A threonine lay at the heart of this site, on a helix where both chains of an antibody Fv reached it. The target was an MmcQ/YjbR family DNA-binding protein from Myxococcota.

Target sequence: MRPVSTRDAAAVARLRTLCLALPEANERVSHGEPTWFAGKGRVFAMLDNHHHGSEHLSVWLPMPPDLQDTLVAADSTRFFRPPYVGSAGWIGVVLDRRPDWELIGKLLREAFVHVAGARLRAKLDRPSPT

Starting design: VH: EVQLVESGGGLVQPGRSLRLSCAASGFTGWIFYAHWARQVPGKGLEWVSGIHQILDKIEYADSVKGRFAMSRDNAKNSLYLEMNSLRTEDTALYYCAKYYVFSVGFSLYIKEVWGQGTTVTVSS VL: DIQMTQSPSSLSASVGDRVTITCRASQSIRSQLSWYQQKPGKAPKLLINSASTLQSGVPPWFSGSGSGTDFTLTISSLQPEDFATYYCQQRFPIRWTFGQGTKVEIK

This is the structural model for those sequences.
Amino acid sequence: MRPVSTRDAAAVARLRTLCLALPEANERVSHGEPTWFAGKGRVFAMLDNHHHGSEHLSVWLPMPPDLQDTLVAADSTRFFRPPYVGSAGWIGVVLDRRPDWELIGKLLREAFVHVAGARLRAKLDRPSPT
Amino acid sequence: EVQLVESGGGLVQPGRSLRLSCAASGFTGWIFYAHWARQVPGKGLEWVSGIHQILDKIEYADSVKGRFAMSRDNAKNSLYLEMNSLRTEDTALYYCAKYYVFSVGFSLYIKEVWGQGTTVTVSS
Amino acid sequence: DIQMTQSPSSLSASVGDRVTITCRASQSIRSQLSWYQQKPGKAPKLLINSASTLQSGVPPWFSGSGSGTDFTLTISSLQPEDFATYYCQQRFPIRWTFGQGTKVEIK
Repeated sequence: MRPVSTRDAAAVARLRTLCLALPEANERVSHGEPTWFAGKGRVFAMLDNHHHGSEHLSVWLPMPPDLQDTLVAADSTRFFRPPYVGSAGWIGVVLDRRPDWELIGKLLREAFVHVAGARLRAKLDRPSPT
Repeated sequence: EVQLVESGGGLVQPGRSLRLSCAASGFTGWIFYAHWARQVPGKGLEWVSGIHQILDKIEYADSVKGRFAMSRDNAKNSLYLEMNSLRTEDTALYYCAKYYVFSVGFSLYIKEVWGQGTTVTVSS
Repeated sequence: DIQMTQSPSSLSASVGDRVTITCRASQSIRSQLSWYQQKPGKAPKLLINSASTLQSGVPPWFSGSGSGTDFTLTISSLQPEDFATYYCQQRFPIRWTFGQGTKVEIK
């Protein structure tokens, strides 16, 4: 894990707590950054700590079709299209400009549902798709 | 099966109020956007108001802003449109529509569901 | 507000004709445009999302194209069930406004 500022460390700790609260979520380092997986399955969140020339600490989330464009259009100061995976619908969420942790929690849940299998989705507080 | 049912329409005099309801059933995913639209018979569709549930933002068409208030009750899976200071030009068939994300296996989809509408008539 | 200008407002066509309907946005909406079909007495039915993505159950003679400000709905071979009114809708960002509609009538 790359070093972070004191303020950024608090944001990463808060992000980690939210990610690990999801069913069978686990953390590994991937490409030098903390990355969260849905059980044995796919990535639902990936930290970007100023990699790729970014001015911001951010988390990258896989998203359903069209949600990326809607969020970026609604607020381009908080949401952006990350490099490499942006064309696949991923969204970047800025963490170092007064992050909205309630919204980020909702987005993490959506990203988790997006990649998780039916067994893991069934463990969430609301009904899972069948 | 996913269904939306609108209710609360009727005949009212100008200046009065109505509350429209939109009850949803059979949803297996989550709703990221919902809106009310209206249509005068023989005329086009008009977007009235919408709520983006992730951003927690509500917007209104300029023609209704300040008079109409959209709200939701997630426990009842319902949307509401409070219509105040009604005018004759508000006479229309009112639809609710919801846009939701659902999964089949590991693939996610967006689906759109409309109700059949409820009629509001504003007449002296 | 993003204005949606749809053209033509109406047209007459015969079964088998190729029909083209256009929609112009007053500013770029990228690919955030949907096309609807509405028959008398029915709720609108989504045909195409994201400018070109055909919805499940929609016949293959419907197609959509365009990005930015200019969009096209094409019915490559008009069928009897396709006489209806068609609307575009921009979905950008929270105010999801409609075009004024195009009525497709029997010639």

All structures were predicted, and effects on binding were computed from their interfaces rather than measured. Numbering is sequential along each chain, not by an antibody scheme.

At the start, that threonine, target T70, touched heavy-chain H52 and light-chain Q32. The heavy chain also covered nonpolar target residues such as L67, L71 and V113, while the light chain met the target's acidic D66 and D69. Each mutant was compared with the working design, the best one up to that point.

## Heavy-chain S103Y

S103Y, in CDR-H3, was predicted to bind far more tightly and became the working design. Serine had contacted only target R121. Tyrosine gave up a hydrogen bond there, but lay against target V113, H114 and R121 and hydrogen-bonded to H114. Its ring probably filled space that serine had left open.

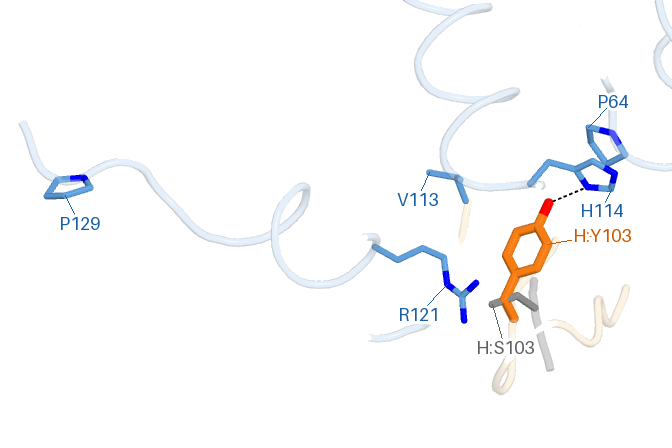
Heavy-chain S103Y, with the old side chain in gray, the new one in orange, and target residues including V113, H114 and R121 in blue. The close-ups each come from a single predicted structure, whose polar contacts are dashed; a bond that most other predictions lack is treated as absent in the text.

## Heavy-chain Y103Q + light-chain R30Q

This pair was predicted to bind worse. The antibody adopted a different pose, with heavy-chain Q103 hydrogen-bonding to target H114 and R42. In CDR-L1, glutamine lost arginine's salt bridge to target D69 and found no steady partner. Either the missing ring or the missing charge could have been responsible.

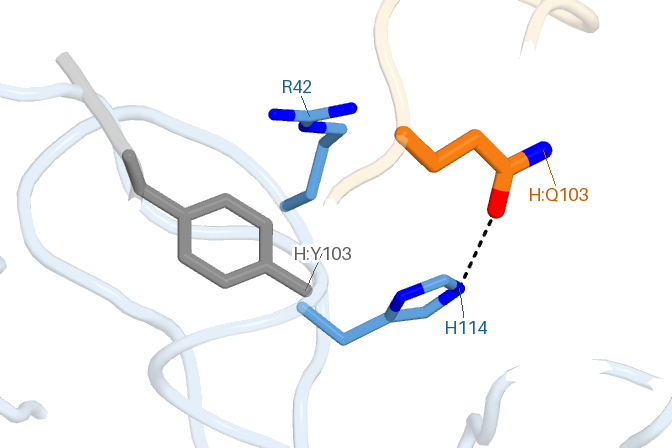
Heavy-chain Y103Q near target R42 and H114, with the old binder overlaid on the new pose.

## Heavy-chain W30R + Y33F

Together, these CDR-H1 mutations were predicted to bind better, and both were carried forward. Arginine kept tryptophan's contact with target V113 and added a salt bridge to E110. Phenylalanine settled against target D66 and T70, whereas tyrosine had made no consistent contact. Both changes looked useful, but neither was tested alone.

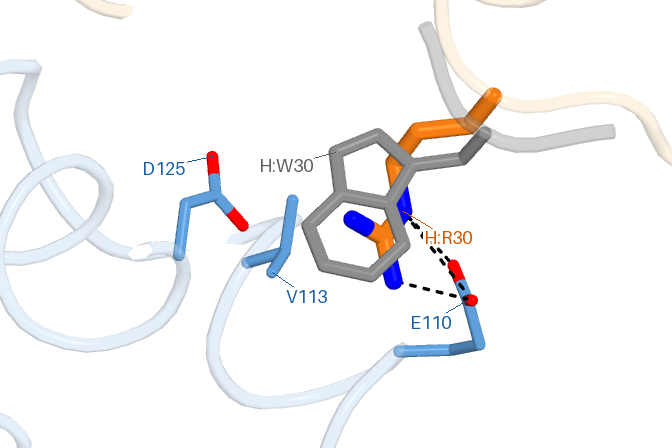
Heavy-chain W30R with target E110, V113 and D125.

## Heavy-chain F32V

The F32V mutant was predicted to bind more weakly. This CDR-H1 phenylalanine had spanned target P64, L67 and E110, and valine held none of them. Although also hydrophobic, it was apparently too short to reach.

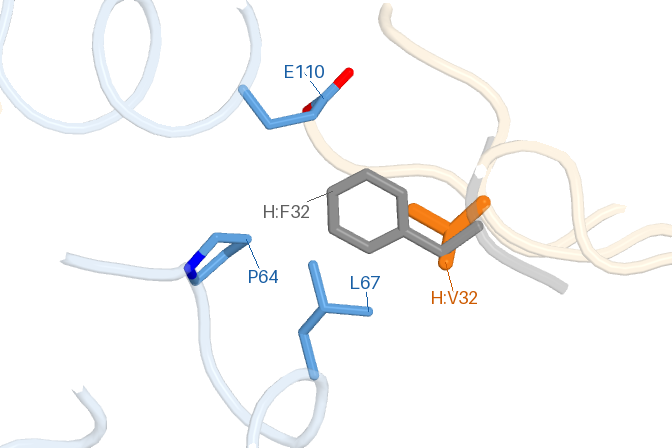
Heavy-chain F32V with target P64, L67 and E110.

## Heavy-chain Y103G + F106M

With both CDR-H3 mutations, the antibody was predicted to bind far worse. Glycine lost tyrosine's contacts with target V113 and H114 and only grazed R121. Methionine kept phenylalanine's contact with target G117 but lost A116. Removing tyrosine was probably the larger cost, given the earlier result for S103Y alone.

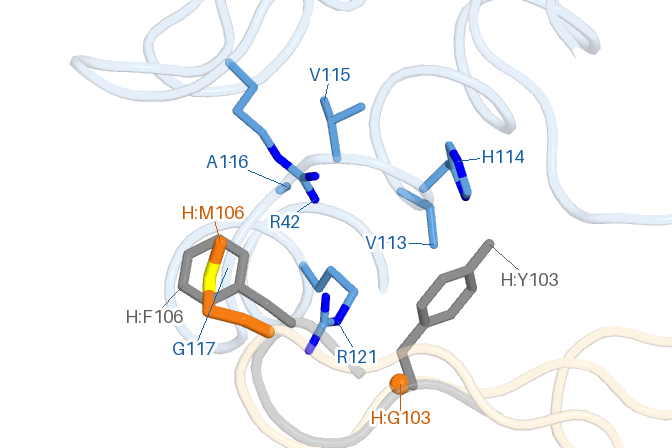
Heavy-chain Y103G + F106M beside target V113, H114, A116, G117 and R121.

## Heavy-chain I54Y

I54Y, in CDR-H2, was predicted to bind more weakly. Isoleucine had rested on target L67, L107 and E110. Tyrosine kept these, added packing against target L103 and K106, and hydrogen-bonded to E110. Meanwhile, light-chain Q32 lost its hydrogen bonds to target D66 and D69, so the bulkier residue may have disturbed the fit elsewhere.

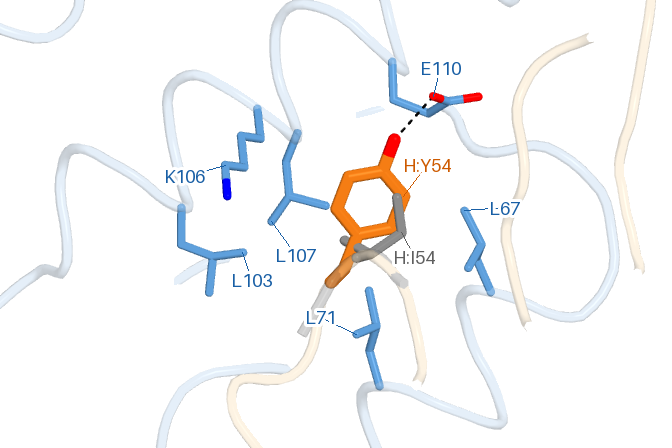
Heavy-chain I54Y among target L67, L103, K106, L107 and E110.

## Heavy-chain L108V + light-chain Q32K

This mutant was predicted to bind about as well as the working design, which was retained. In CDR-H3, leucine had touched target P64 and P65, while valine touched P65 and H114. In CDR-L1, lysine replaced glutamine's hydrogen bonds to target D66 and D69 with salt bridges. The cost of stripping water from charges may have offset that gain, or the two mutations may have cancelled.

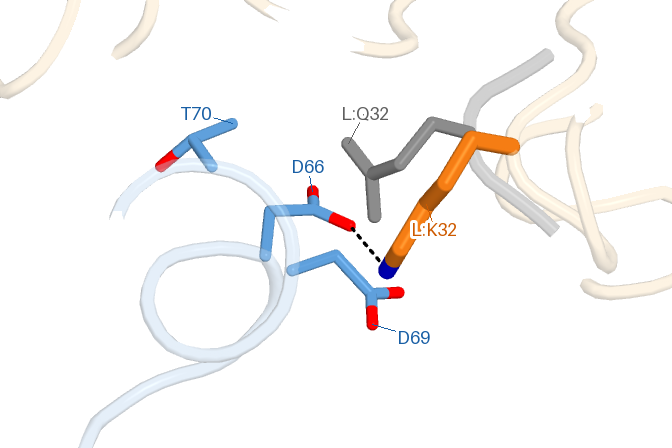
Light-chain Q32K with target D66, D69 and T70.

## Heavy-chain L108W

L108W left predicted binding essentially unchanged and was not kept. Tryptophan preserved leucine's contacts with the two target prolines and added H114, but heavy-chain I110 lost target P65, and some light-chain contacts lapsed. The position seemed tolerant of different hydrophobic sizes.

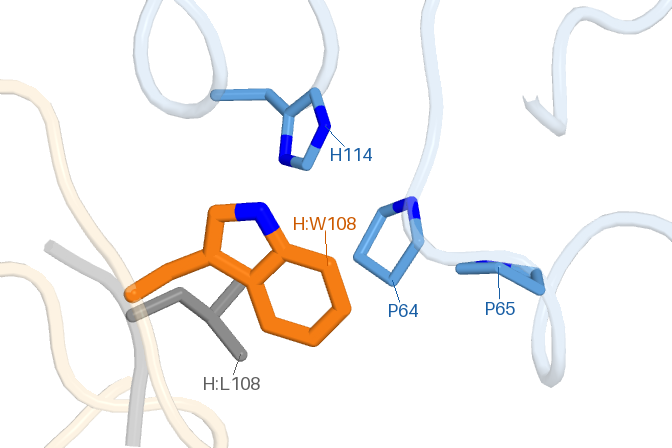
Heavy-chain L108W with target P64, P65 and H114.

## Heavy-chain F33K

The antibody carrying F33K was predicted to bind worse. Phenylalanine had lain against target D66 and T70, but lysine formed no lasting contact, even with the aspartate. A nearby opposite charge was apparently no substitute for the ring's fit.

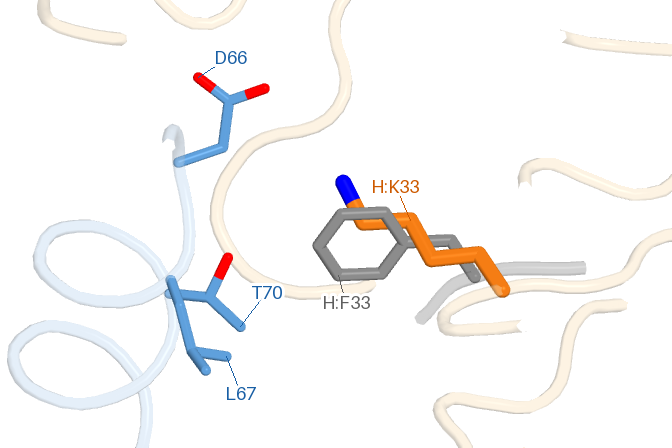
Heavy-chain F33K with target D66, L67 and T70.

## Heavy-chain R30H + light-chain R30Q

With both arginines replaced, the mutant was predicted to bind more weakly. Heavy-chain histidine still touched target V113 but offered E110 a hydrogen bond in place of a salt bridge. Light-chain glutamine scarcely reached target D69. Two charge pairs vanished together, so their separate costs remained unknown.

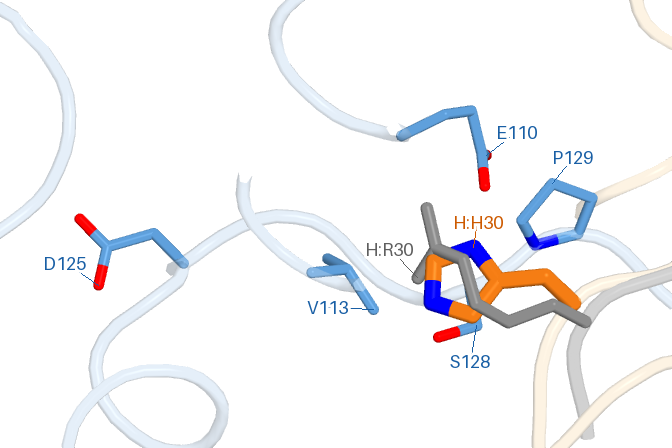
Heavy-chain R30H near target E110 and V113.

## Heavy-chain L55A + light-chain R30Q

This combination was predicted to bind far more weakly. Leucine in CDR-H2 had packed against target L71, which alanine only brushed, and the light-chain salt bridge to target D69 was again lost. The drop exceeded those of the other mutants with light-chain R30Q, suggesting that the leucine mattered, though no mutant isolated it.

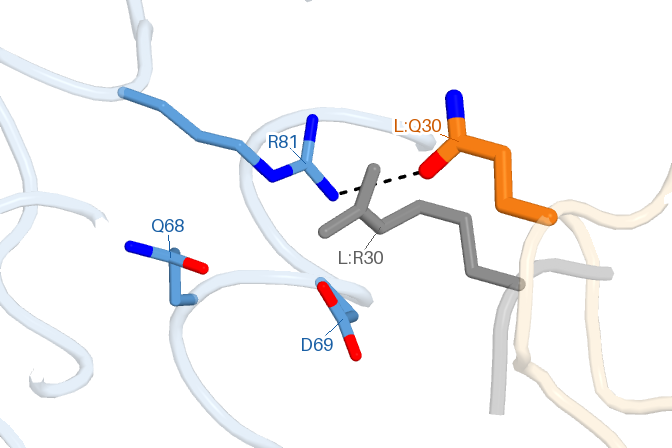
Light-chain R30Q with target Q68, D69 and R81.

## Heavy-chain I54W + light-chain Q32R

The double mutant was predicted to bind much worse. Tryptophan lost isoleucine's contact with target L107 and the backbone hydrogen bond to K106. Arginine formed a salt bridge with target D66 but no longer engaged D69 as glutamine had. Either larger side chain may have crowded the interface.

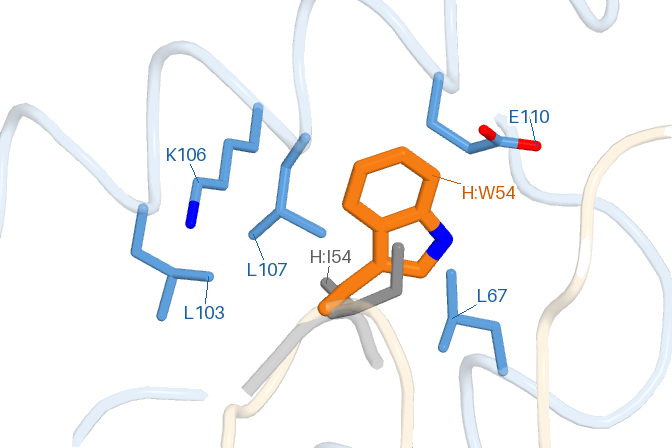
Heavy-chain I54W among target L67, K106, L107 and E110.

## Heavy-chain R30K + Y103V

This mutant was predicted to bind far worse. No reliable pose emerged, so contacts could not explain the result. Lysine preserved arginine's charge, whereas valine removed the ring that had lain on target V113, H114 and R121, making Y103V the likelier cause.

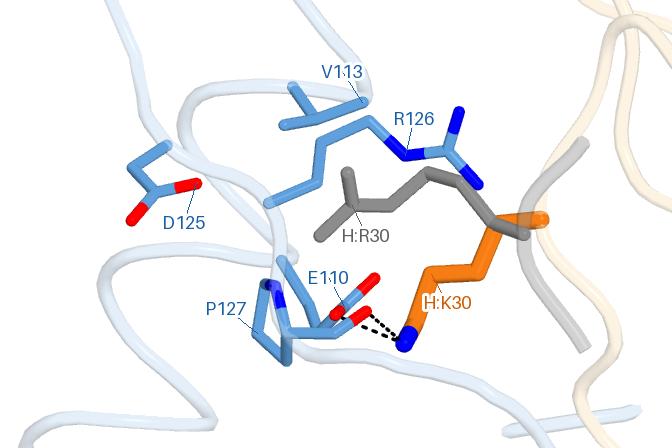
Heavy-chain R30K with target residues including E110 and V113.

## Heavy-chain H52L

H52L, in CDR-H2, was predicted to bind about equally well and was not adopted. Histidine's hydrogen bond to target T70 gave way to leucine packing on the same residue. Threonine carries both a hydroxyl and a methyl group, which may explain why either partner served.

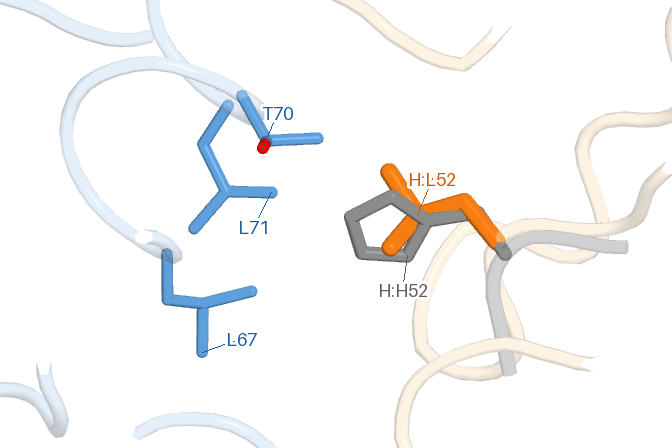
Heavy-chain H52L with target L67, T70 and L71.

## Heavy-chain F33H

F33H was predicted to bind more weakly. Histidine lost phenylalanine's packing against target D66 and made only glancing contact with T70. Taken with F33K, this suggested a preference for a nonpolar ring here.

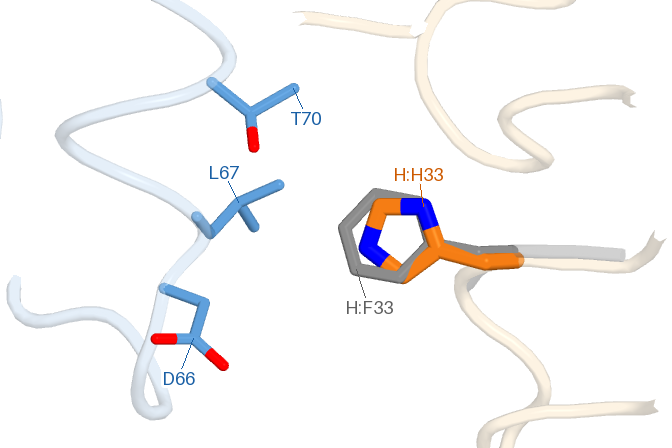
Heavy-chain F33H with target D66, L67 and T70.

## Light-chain F92L + P93T

This CDR-L3 pair was predicted to bind more tightly and joined the working design. Leucine kept phenylalanine's contacts with target D69 and A73, while threonine lost proline's contact with A73. The contacts did not explain the gain, and neither mutation could be credited alone.

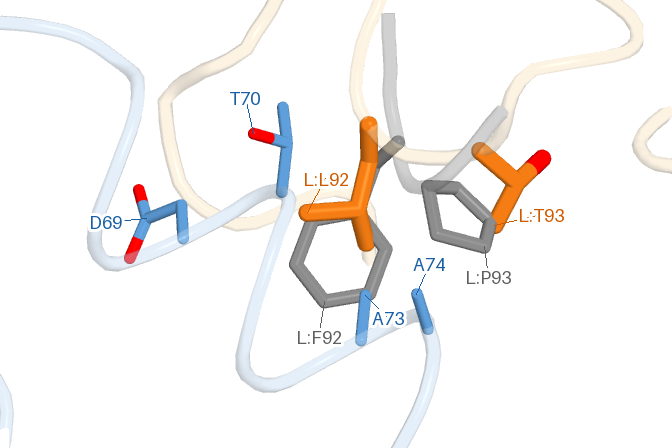
Light-chain F92L + P93T with target D69, T70, A73 and A74.

## What the predictions favored

The best design combined heavy-chain W30R + Y33F + S103Y with light-chain F92L + P93T, and was predicted to bind far more tightly than the start, with a confidently modelled interface.

Final design: VH: EVQLVESGGGLVQPGRSLRLSCAASGFTGRIFFAHWARQVPGKGLEWVSGIHQILDKIEYADSVKGRFAMSRDNAKNSLYLEMNSLRTEDTALYYCAKYYVFYVGFSLYIKEVWGQGTTVTVSS VL: DIQMTQSPSSLSASVGDRVTITCRASQSIRSQLSWYQQKPGKAPKLLINSASTLQSGVPPWFSGSGSGTDFTLTISSLQPEDFATYYCQQRLTIRWTFGQGTKVEIK

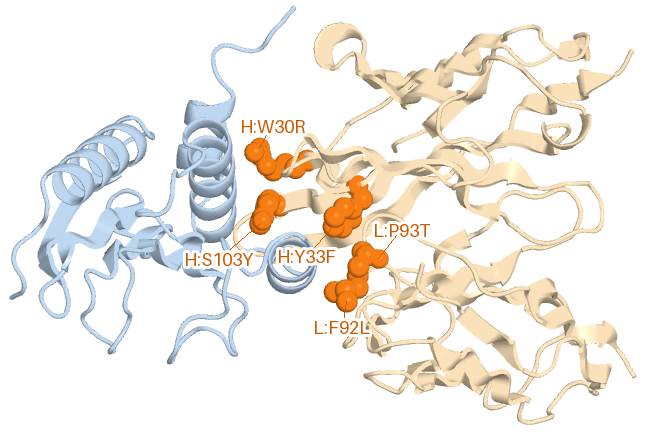
The final complex, with the target in pale blue, the binder in pale orange, and side chains that differ from the start as orange spheres.

The predictions favored aromatic rings at three heavy-chain positions: Y103 against target V113, H114 and R121, F32 against target P64 and L67, and F33 against target D66 and T70. Medium-sized aliphatic residues at heavy-chain 54 and 55 suited the target's patch of leucines. Arginine was favored at position 30 of each chain, the heavy-chain one pairing with target E110 and the light-chain one with target D69, although that evidence came from double mutants.

Heavy-chain 52 and 108 tolerated the substitutions tried, and light-chain L92 and T93 were favored as a pair. The changes to avoid, by these predictions, were shrinking heavy-chain 32, 103 or probably 55, putting lysine or histidine at heavy-chain 33, giving up the arginine salt bridges, and placing a bulky aromatic at heavy-chain 54.